# Antibody variants against ubiquitin-like modifier Hub1

The target is the eukaryotic ubiquitin-like modifier Hub1.

Target sequence: MIEVLCNDRLGKKVRVKCMPDDTVGDFKKLVAAQTGTDPRRIVLKKWHSVFKDNITLADYEIHDGMSLEMYYS

Starting antibody Fv, numbered sequentially along each chain: VH: QVQLVQSGAEVKKPGSSVKVSCKASGYNFNLQAINWVRQAPGQGLEYLGIIIPILDKTNYNEKFKGRVTITADKSTSTAYMELSSLRSEDTAVYYCARSLPDYSPEEDGFSVWGQGTMVTVSS VL: DVVMTQSPLSLPVTLGQPASISCRSSQSLLSGFGFSRLYWFQQRPGQSPRRLIYQAGNRYSGVPDRFSGSGSGTDFTLKISRVEAEDVGVYYCMQDRKSPITFGQGTKLEIK

Predicted starting complex, target first:
């Protein structure tokens, strides 16, 4: 289990517990549950790359203690 | 109020299976996780696994992988734990416990527990 | 698996006196955010466990302030500043830093 921080455009920070083998899509569902938002509207980025829903956190090399940029579409 | 209510005590023979239910009320079942923990008589706590309904995912303690199956029925807000190939050392009180899969740290660590289900395995 | 070792396993205490329980982990429990993923639970006689402490030192809501936790990494302590009759029971440390979740053996607190 790992923890990942999501930063939105307003500087709000949401720390989320997840598994390395969760997909980005699964992770968005966890974020949405915490924020009361629609997971389909969440866009996650790091290193100028938008993360695709069907790829795992581990495959993007997202590790414990990392921060992601979060946007709403 | 938030409650987890478990099924009644069971007496089983070695080699059989047991399925314990855990009915949740007072919260949105789909948005939180259910963990299973057991306690042999006079012993400490041992973790079995978790189900996360919003992801439709489970994760098991590898010690029990192959013998434990955890499921959920969202329509009845009920989680189940099934343990197969029972042995005498499986005699224990089995608990379900709610956790938040990724809410604030203040909600971590098994916020609500069921009352426990005694499973006795004897020949 | 991360082995959690508690001491003492039995702790008789006089009412109104302090109690201290040690928990050691076989691996560091420090997260990537710099806090330890260490929890304390209380199990009163005949009851299900209840949560007391998270992140080694933070009380859950409704936990009396006579309970305090300290430590980091691998060495942790739960303290009760003045033991009350309702504190009788078994205390467990737990970690969720590494899979699977593991518990200490428990410390049975009794009034002597």
């Amino acid at each position: 289990m790992i923890e990942v921080l999501c930063n939105d455009r307003l500087g709000k920070k949401v720390r989320v517990k997840c598994m390395p083998d969760d997909t980005v899509g699964d992770f968005k569902k966890l974020v949405a549950a915490q924020t009361g938002t629609d997971p389909r509207r969440i866009v996650l980025k790091k290193w100028h790359s938008v993360f695709k829903d069907n790829i795992t956190l581990a495959d993007y090399e997202i590790h414990d203690g990392m921060s992601l940029e979060m946007y709403y579409s | 109020q938030v409650q987890l209510v478990q099924s009644g005590a069971e007496v089983k023979k070695p080699g059989s299976s047991v399925k314990v239910s855990c009915k949740a009320s007072g919260y949105n079942f789909n948005l939180q996780a259910i963990n299973w923990v057991r306690q042999a008589p006079g012993q400490g706590l041992e973790y079995l696994g978790i189900i996360i309904p919003i992801l439709d995912k489970t994760n098991y303690n590898e010690k029990f992988k192959g013998r434990v199956t955890i499921t959920a029925d969202k329509s009845t807000s009920t989680a189940y734990m099934e343990l197969s190939s029972l042995r005498s050392e499986d005699t224990a009180v089995y608990y379900c416990a709610r956790s938040l899969p990724d809410y604030s740290p203040e909600e971590d660590g098994f916020s609500v527990w069921g009352q426990g289900t005694m499973v006795t395995v004897s020949s | 698996d991360v082995v959690m070792t508690q001491s003492p396993l039995s702790l008789p205490v006089t009412l109104g006196q302090p109690a201290s329980i040690s928990c050691r982990s076989s691996q560091s429990l420090l997260s990537g955010f710099g806090f330890s993923r260490l929890y304390w639970f209380q199990q009163r006689p005949g009851q299900s466990p209840r949560r007391l402490i998270y992140q080694a030192g933070n009380r859950y809501s409704g936990v009396p302030d006579r309970f305090s936790g300290s430590g980091s990494g691998t060495d942790f302590t739960l303290k009760i500043s003045r033991v009350e009759a309702e504190d009788v029971g078994v205390y467990y440390c737990m970690q969720d830093r590494k899979s699977p979740i593991t518990f200490g053996q428990g410390t049975k607190l009794e009034i002597k």

Every structure and outcome here comes from computation, and none has been measured.

## 1. Heavy D108->F

The starting design is the first template. Its heavy D108, in CDR-H3, lies against target K17 and forms a salt bridge with it. Phenylalanine here is predicted to impair binding. The candidate cannot be placed reliably on the target, but losing the charge pair is a plausible cause.

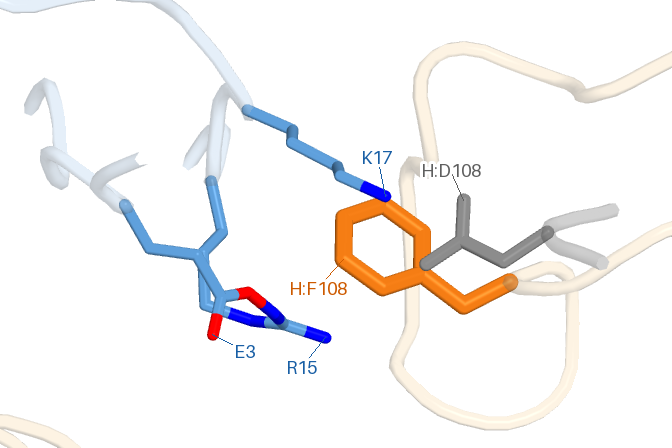
Heavy D108->F near target E3, R15 and K17, with the old side chain gray, the new one orange and target residues blue. The close-ups each come from a single predicted structure, whose polar contacts are dashed; only those that persist from model to model count as bonds in the text.

## 2. Heavy D102->Y + light R37->K

Heavy D102, in CDR-H3, only grazes target Q34. Light R37, in CDR-L1, packs and pairs with target E3, close to the like charge of target K17. Predicted binding is essentially unchanged, so the template stays. The lysine keeps the salt bridge, the tyrosine merely brushes the surrounding surface, and heavy D108 stops packing against target K17. Opposing effects could be cancelling.

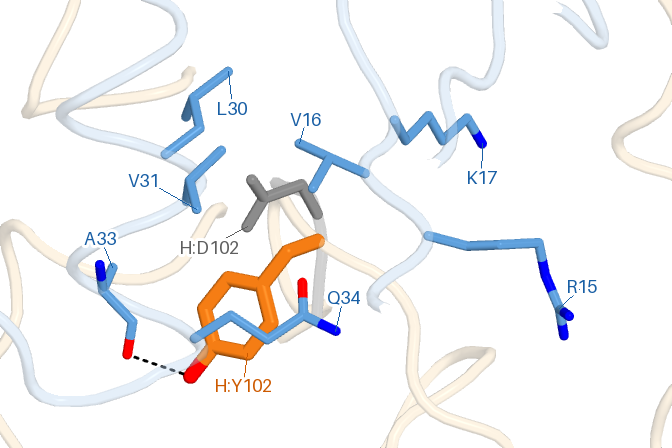
Heavy D102->Y beside target R15, V16, K17, L30 and Q34.

## 3. Light F33->V + light D96->T

Light F33, in CDR-L1, covers target E3, V4, L5, R15 and G65, while light D96, in CDR-L3, forms a salt bridge with target K17. The modelled interaction gets much weaker, and no dependable complex emerges. Valine probably covers less surface than the ring, and threonine has no charge, but their shares of the loss cannot be separated.

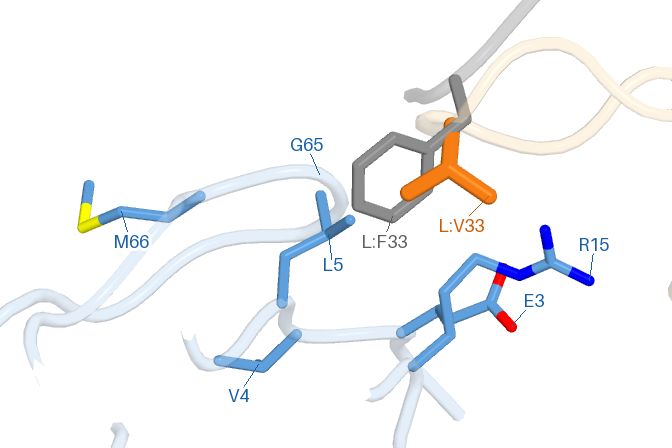
Light F33->V among target E3, V4, L5, R15 and G65.

## 4. Heavy K57->Y + light F33->P

Heavy K57, in CDR-H2, forms salt bridges with target D22 and D26, and light F33 rests on the patch around target L5. This pair is computed to be strongly unfavorable. Its contacts are uncertain, though removing the charge, removing the ring or constraining the loop with proline could each contribute.

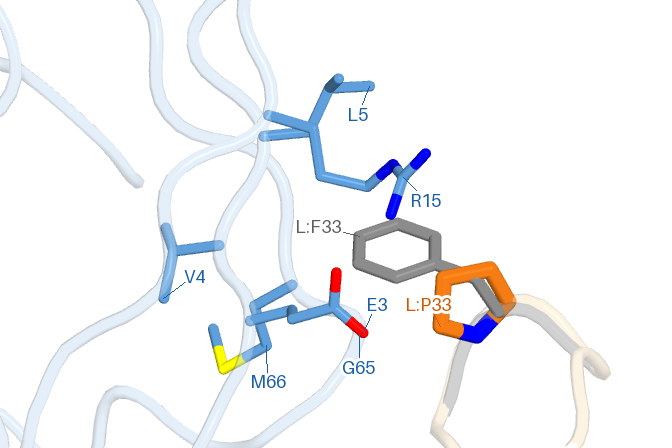
Light F33->P laid onto the template's pose, with target E3, V4, L5, R15 and G65.

## 5. Heavy L55->R

Heavy L55, in CDR-H2, sits against D26, K29 and L30 on a target helix. With arginine, predicted binding is greatly reduced. The model settles on no trustworthy arrangement. A long, charged side chain is probably a poor substitute for leucine against target L30 and the hydrocarbon stem of K29.

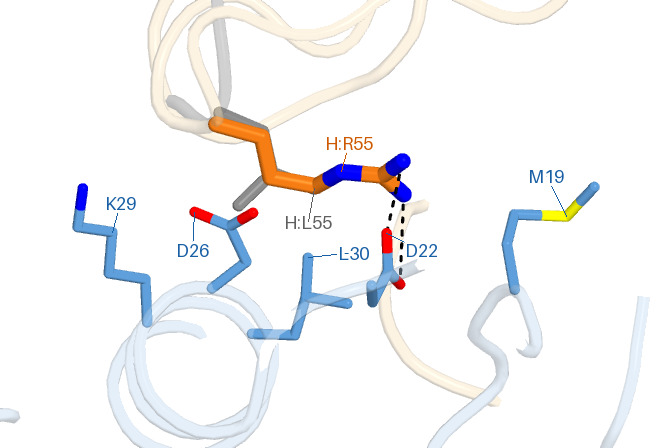
Heavy L55->R with target D22, D26, K29 and L30.

## 6. Light R37->K

Light R37, the salt-bridge partner of target E3, now changes alone. The candidate is inferior by the score, and its placement is uncertain. Lysine keeps the charge but may lack the reach and hydrogen-bonding geometry of arginine. The result suggests that heavy Y102 offsets this cost in candidate 2.

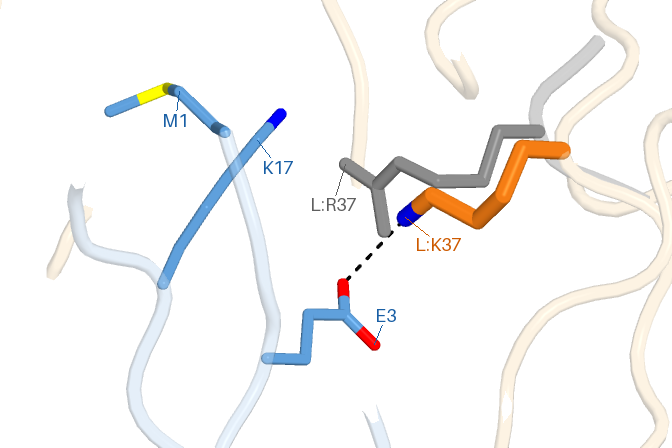
Light R37->K near target M1, E3 and K17.

## 7. Heavy D102->T + light S99->L

Heavy D102 just reaches target Q34, and light S99, in CDR-L3, skims target M1 and M19. The modelled interaction gets much stronger, and this candidate becomes the template.

Heavy T102 packs against target V16, L30 and Q34 and hydrogen-bonds to Q34, while light L99 settles on target M1 and M19. CDR-H3 gives up packing at heavy P105 and D108 but gains backbone-to-backbone hydrogen bonds, from heavy P101 to target K17 and from heavy Y103 to target R15. Removing a charge may let the loop approach a partly nonpolar surface, and leucine suits the methionines. Neither mutation is tested alone, so the credit belongs to the pair.

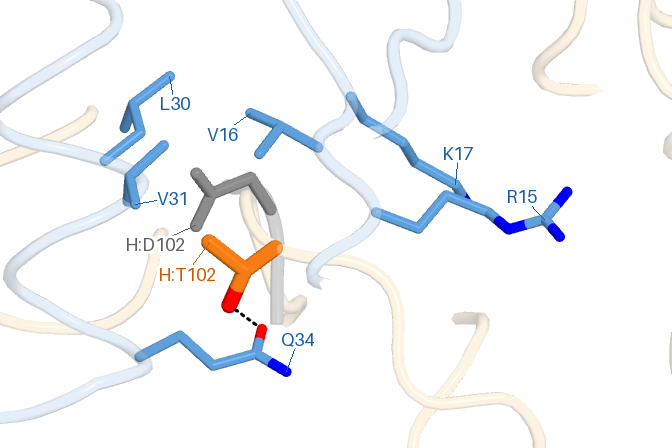
Heavy D102->T with target R15, V16, K17, L30 and Q34.

## 8. Heavy L55->K

In the new template, heavy L55 still rests on target D26, K29 and L30. Lysine is predicted to impair binding severely. It gains a salt bridge to target D22 and still touches D26 and L30, but leaves K29. Together with the arginine result, this suggests that nonpolar packing is worth more here than an added charge pair.

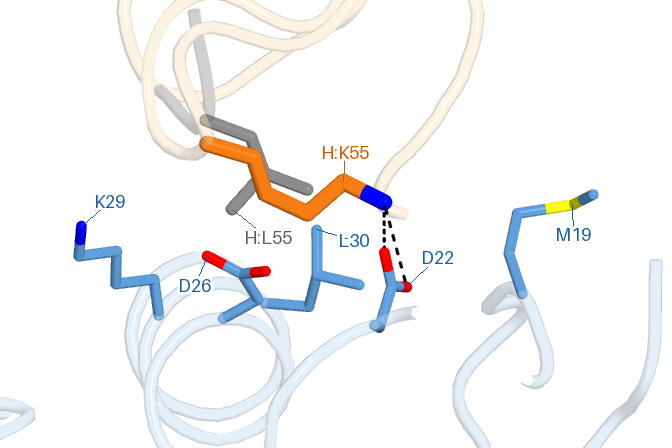
Heavy L55->K beside target D22, D26, K29 and L30.

## 9. Light R37->M

Light R37 pairs with target E3 while sitting near the positive target K17. Methionine is computed to be unfavorable. It packs against K17 but abandons E3, so any relief from repulsion apparently fails to repay the lost salt bridge.

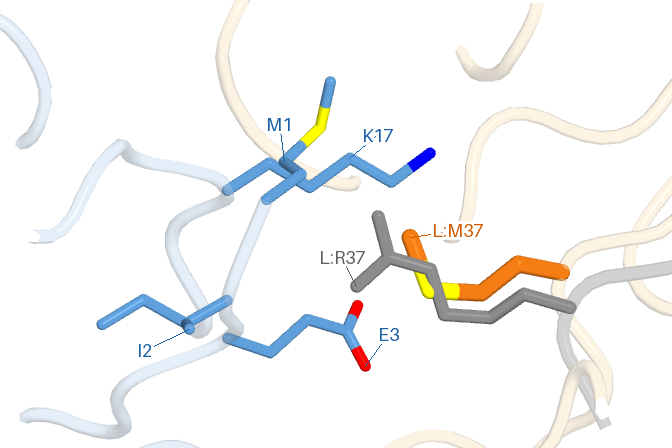
Light R37->M among target M1, I2, E3 and K17.

## 10. Heavy P101->I

Heavy P101, in CDR-H3, touches target L30 and shares a backbone hydrogen bond with target K17. The isoleucine candidate is superior by the score and becomes the template.

Heavy I101 keeps the L30 contact, while hydrogen bonding to K17 passes to the backbone of heavy L100. Heavy Y103 gains packing on target E3, and heavy K57 exchanges target D26 for D21. Heavy L31 and T102 lose contact with target A33 and V16, respectively. Isoleucine may free the backbone while remaining nonpolar, though such scattered changes point to no single cause.

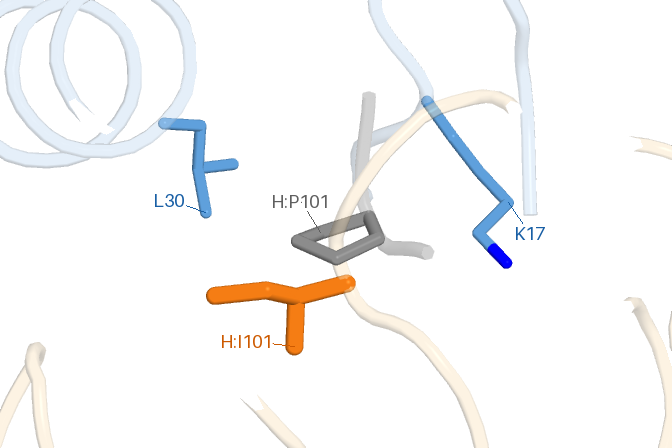
Heavy P101->I with target K17 and L30.

## 11. Light F35->Y

Light F35, in CDR-L1, has no persistent target contact in this template. Tyrosine leaves predicted binding about the same and is not kept. Its hydroxyl hydrogen-bonds to target E3, perhaps gaining little over the bonds both groups could make with water.

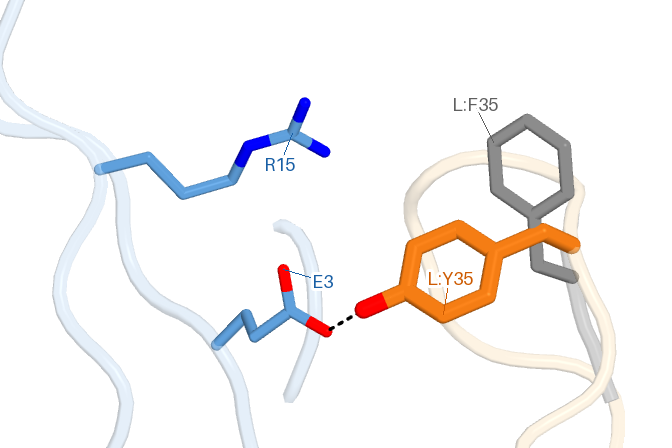
Light F35->Y near target E3 and R15.

## 12. Heavy L100->T + heavy D108->G

Both CDR-H3 residues engage target K17, heavy L100 through its backbone and heavy D108 through a salt bridge. Predicted binding is reduced. Threonine preserves the backbone bond, but glycine makes no lasting contact, and new packing of heavy N59 on target M19 does not compensate. The missing salt bridge is a likely cause, consistent with candidate 1, although light D96 also loses a backbone bond to target M1 and neither mutation is isolated.

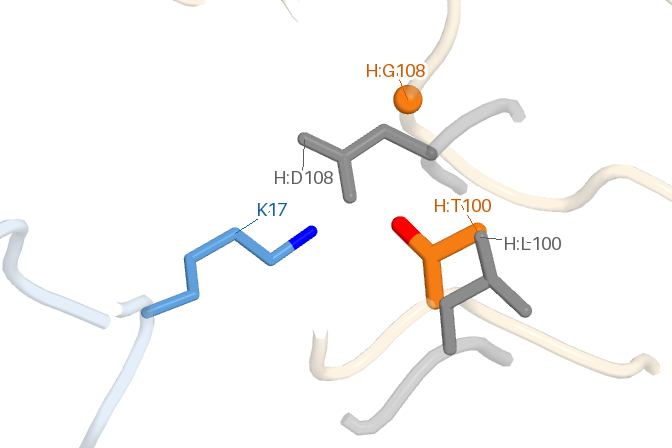
Heavy L100->T + heavy D108->G beside target K17.

## 13. Light R97->H

Light R97, in CDR-L3, forms a salt bridge with target D64 and a backbone hydrogen bond with target M1. With histidine, the modelled interaction gets weaker. That backbone bond survives, but the salt bridge disappears, as does the bond between light D96 and target M1. Histidine is shorter and mostly neutral, which probably makes it a poorer partner for aspartate.

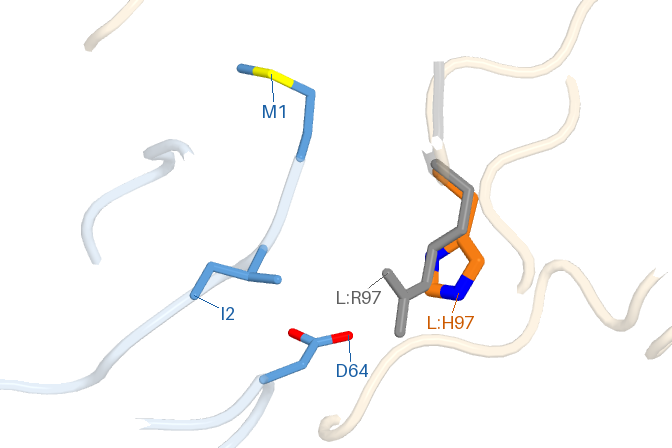
Light R97->H with target M1, I2 and D64.

## 14. Heavy Y103->W

Heavy Y103, in CDR-H3, lies against target E3 and R15, hydrogen-bonds to R15, and makes a backbone hydrogen bond to target Q34. Tryptophan is inferior by the score. It retains the R15 packing and Q34 bond but loses the E3 contact and R15 hydrogen bond. Heavy L31 regains target A33 and light D96 regains target K17, apparently too little to replace tyrosine's fit.

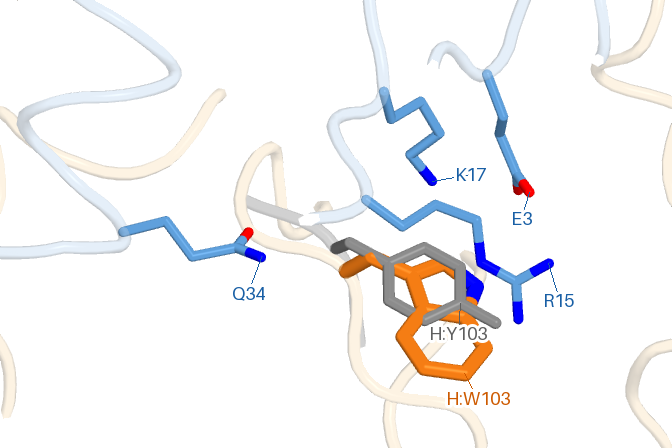
Heavy Y103->W among target E3, R15, K17 and Q34.

## 15. Heavy Y103->Q

The same tyrosine, in contact with target E3, R15 and Q34, now becomes glutamine. This mutation is predicted to impair binding. Of those contacts, only packing on R15 remains, although other binder residues gain contacts with target K17 and M1. Since neither a larger ring nor a flexible polar group matches tyrosine, the site may favor its particular combination of ring and hydroxyl.

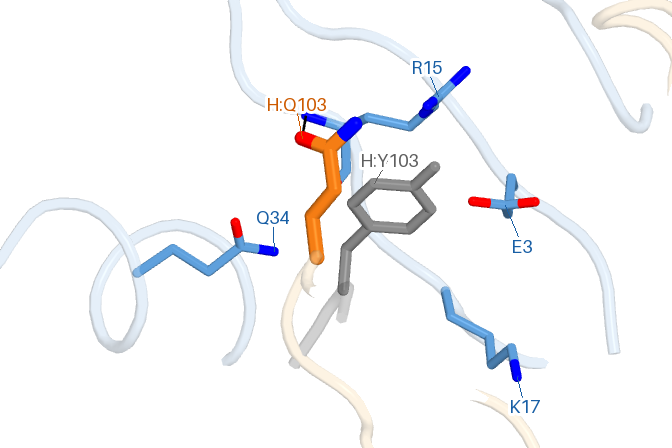
Heavy Y103->Q with target E3, R15, K17 and Q34.

## 16. Light R37->G

Light R37 still forms its salt bridge with target E3, near target K17. Glycine is computed to be highly unfavorable. The position loses its hold on the target, and CDR-H3 contacts shift, with heavy Y103 no longer packing against E3. As lysine alone and methionine also fall short, both the charge and the shape of arginine seem to matter.

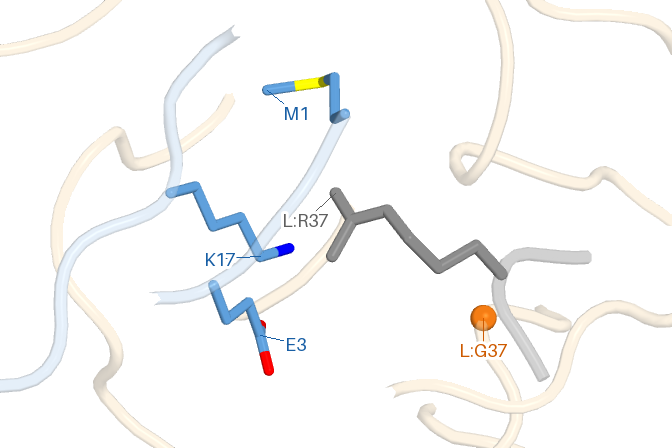
Light R37->G near target M1, E3 and K17.

## 17. Light L99->W

In this template, light L99 leans on target M19. With tryptophan, predicted binding is roughly unchanged, so leucine stays. The ring touches the same methionine, and hydrogen bonds appear from heavy N59 to target D21 and from the heavy T102 backbone to target K17. The site seems to tolerate extra bulk without rewarding it.

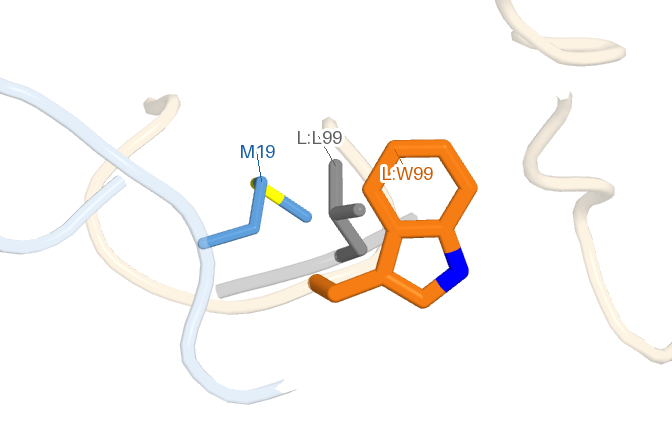
Light L99->W beside target M19.

## 18. Light I101->Y

Light I101, in CDR-L3, makes no consistent contact with the target. Tyrosine is predicted to improve binding and is carried forward.

It only brushes target M1, so its own contacts do not explain the gain. Elsewhere, heavy K57 gains packing on target M19 and D22, and heavy L31 on target A33. Heavy L100 loses its bond to target K17, and heavy Y103 loses its packing on target E3 and a hydrogen bond to R15. The tyrosine may act indirectly by repositioning neighboring loops.

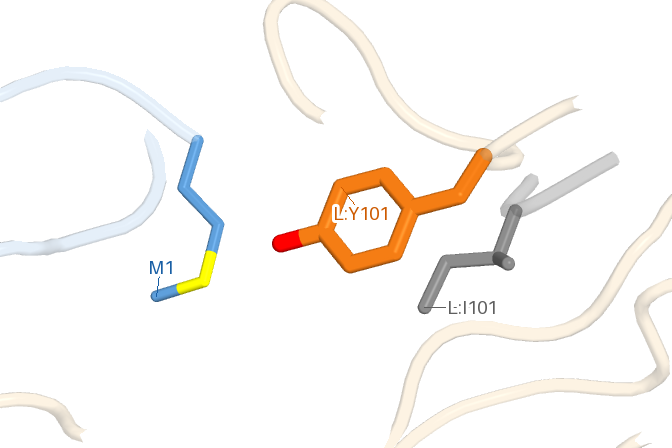
Light I101->Y near target M1.

## The resulting design

Candidate 18 is the best overall, with predicted binding greatly improved over the start and a confidently modelled interface. It carries heavy P101->I + heavy D102->T + light S99->L + light I101->Y.

Final sequence: VH: QVQLVQSGAEVKKPGSSVKVSCKASGYNFNLQAINWVRQAPGQGLEYLGIIIPILDKTNYNEKFKGRVTITADKSTSTAYMELSSLRSEDTAVYYCARSLITYSPEEDGFSVWGQGTMVTVSS VL: DVVMTQSPLSLPVTLGQPASISCRSSQSLLSGFGFSRLYWFQQRPGQSPRRLIYQAGNRYSGVPDRFSGSGSGTDFTLKISRVEAEDVGVYYCMQDRKLPYTFGQGTKLEIK

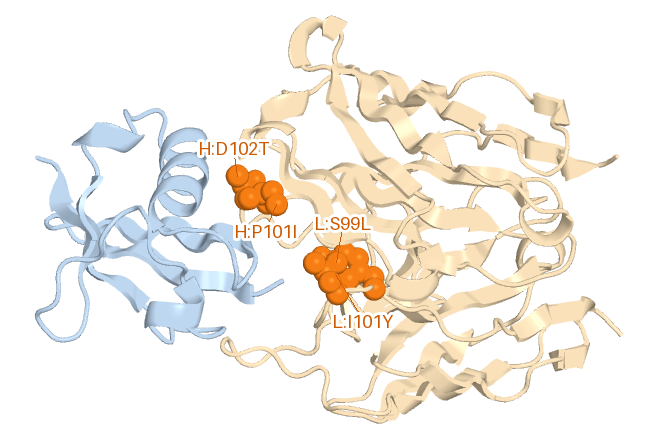
The whole final complex, with the target pale blue, the binder pale orange and side chains that differ from the start as orange spheres.

## What Hub1 wants from a binder

The predictions favor uncharged packing against the target helix, with leucine at heavy 55 and isoleucine at heavy 101 meeting target L30. They favor, as a pair, threonine at heavy 102 against target Q34 and leucine at light 99 against target M1 and M19. Along the target strand, the CDR-H3 backbone pairs with R15 and K17, and tyrosine is preferred at heavy 103. Tyrosine also helps at light 101, probably indirectly. The light F33 ring over target L5 appears worth keeping, although it changes only in double mutants.

Complementary charges complete the modelled interface. Light R37 meets target E3 and D64, light R97 meets target D64, heavy K57 meets target D21 and D22, and heavy D108 and light D96 share target K17.

The predictions argue against a positive charge at heavy 55, against replacing the arginine at light 37, and against trading established salt bridges for neutral side chains. An extra hydrogen bond at light 35 or a larger side chain at light 99 brings no clear computed benefit.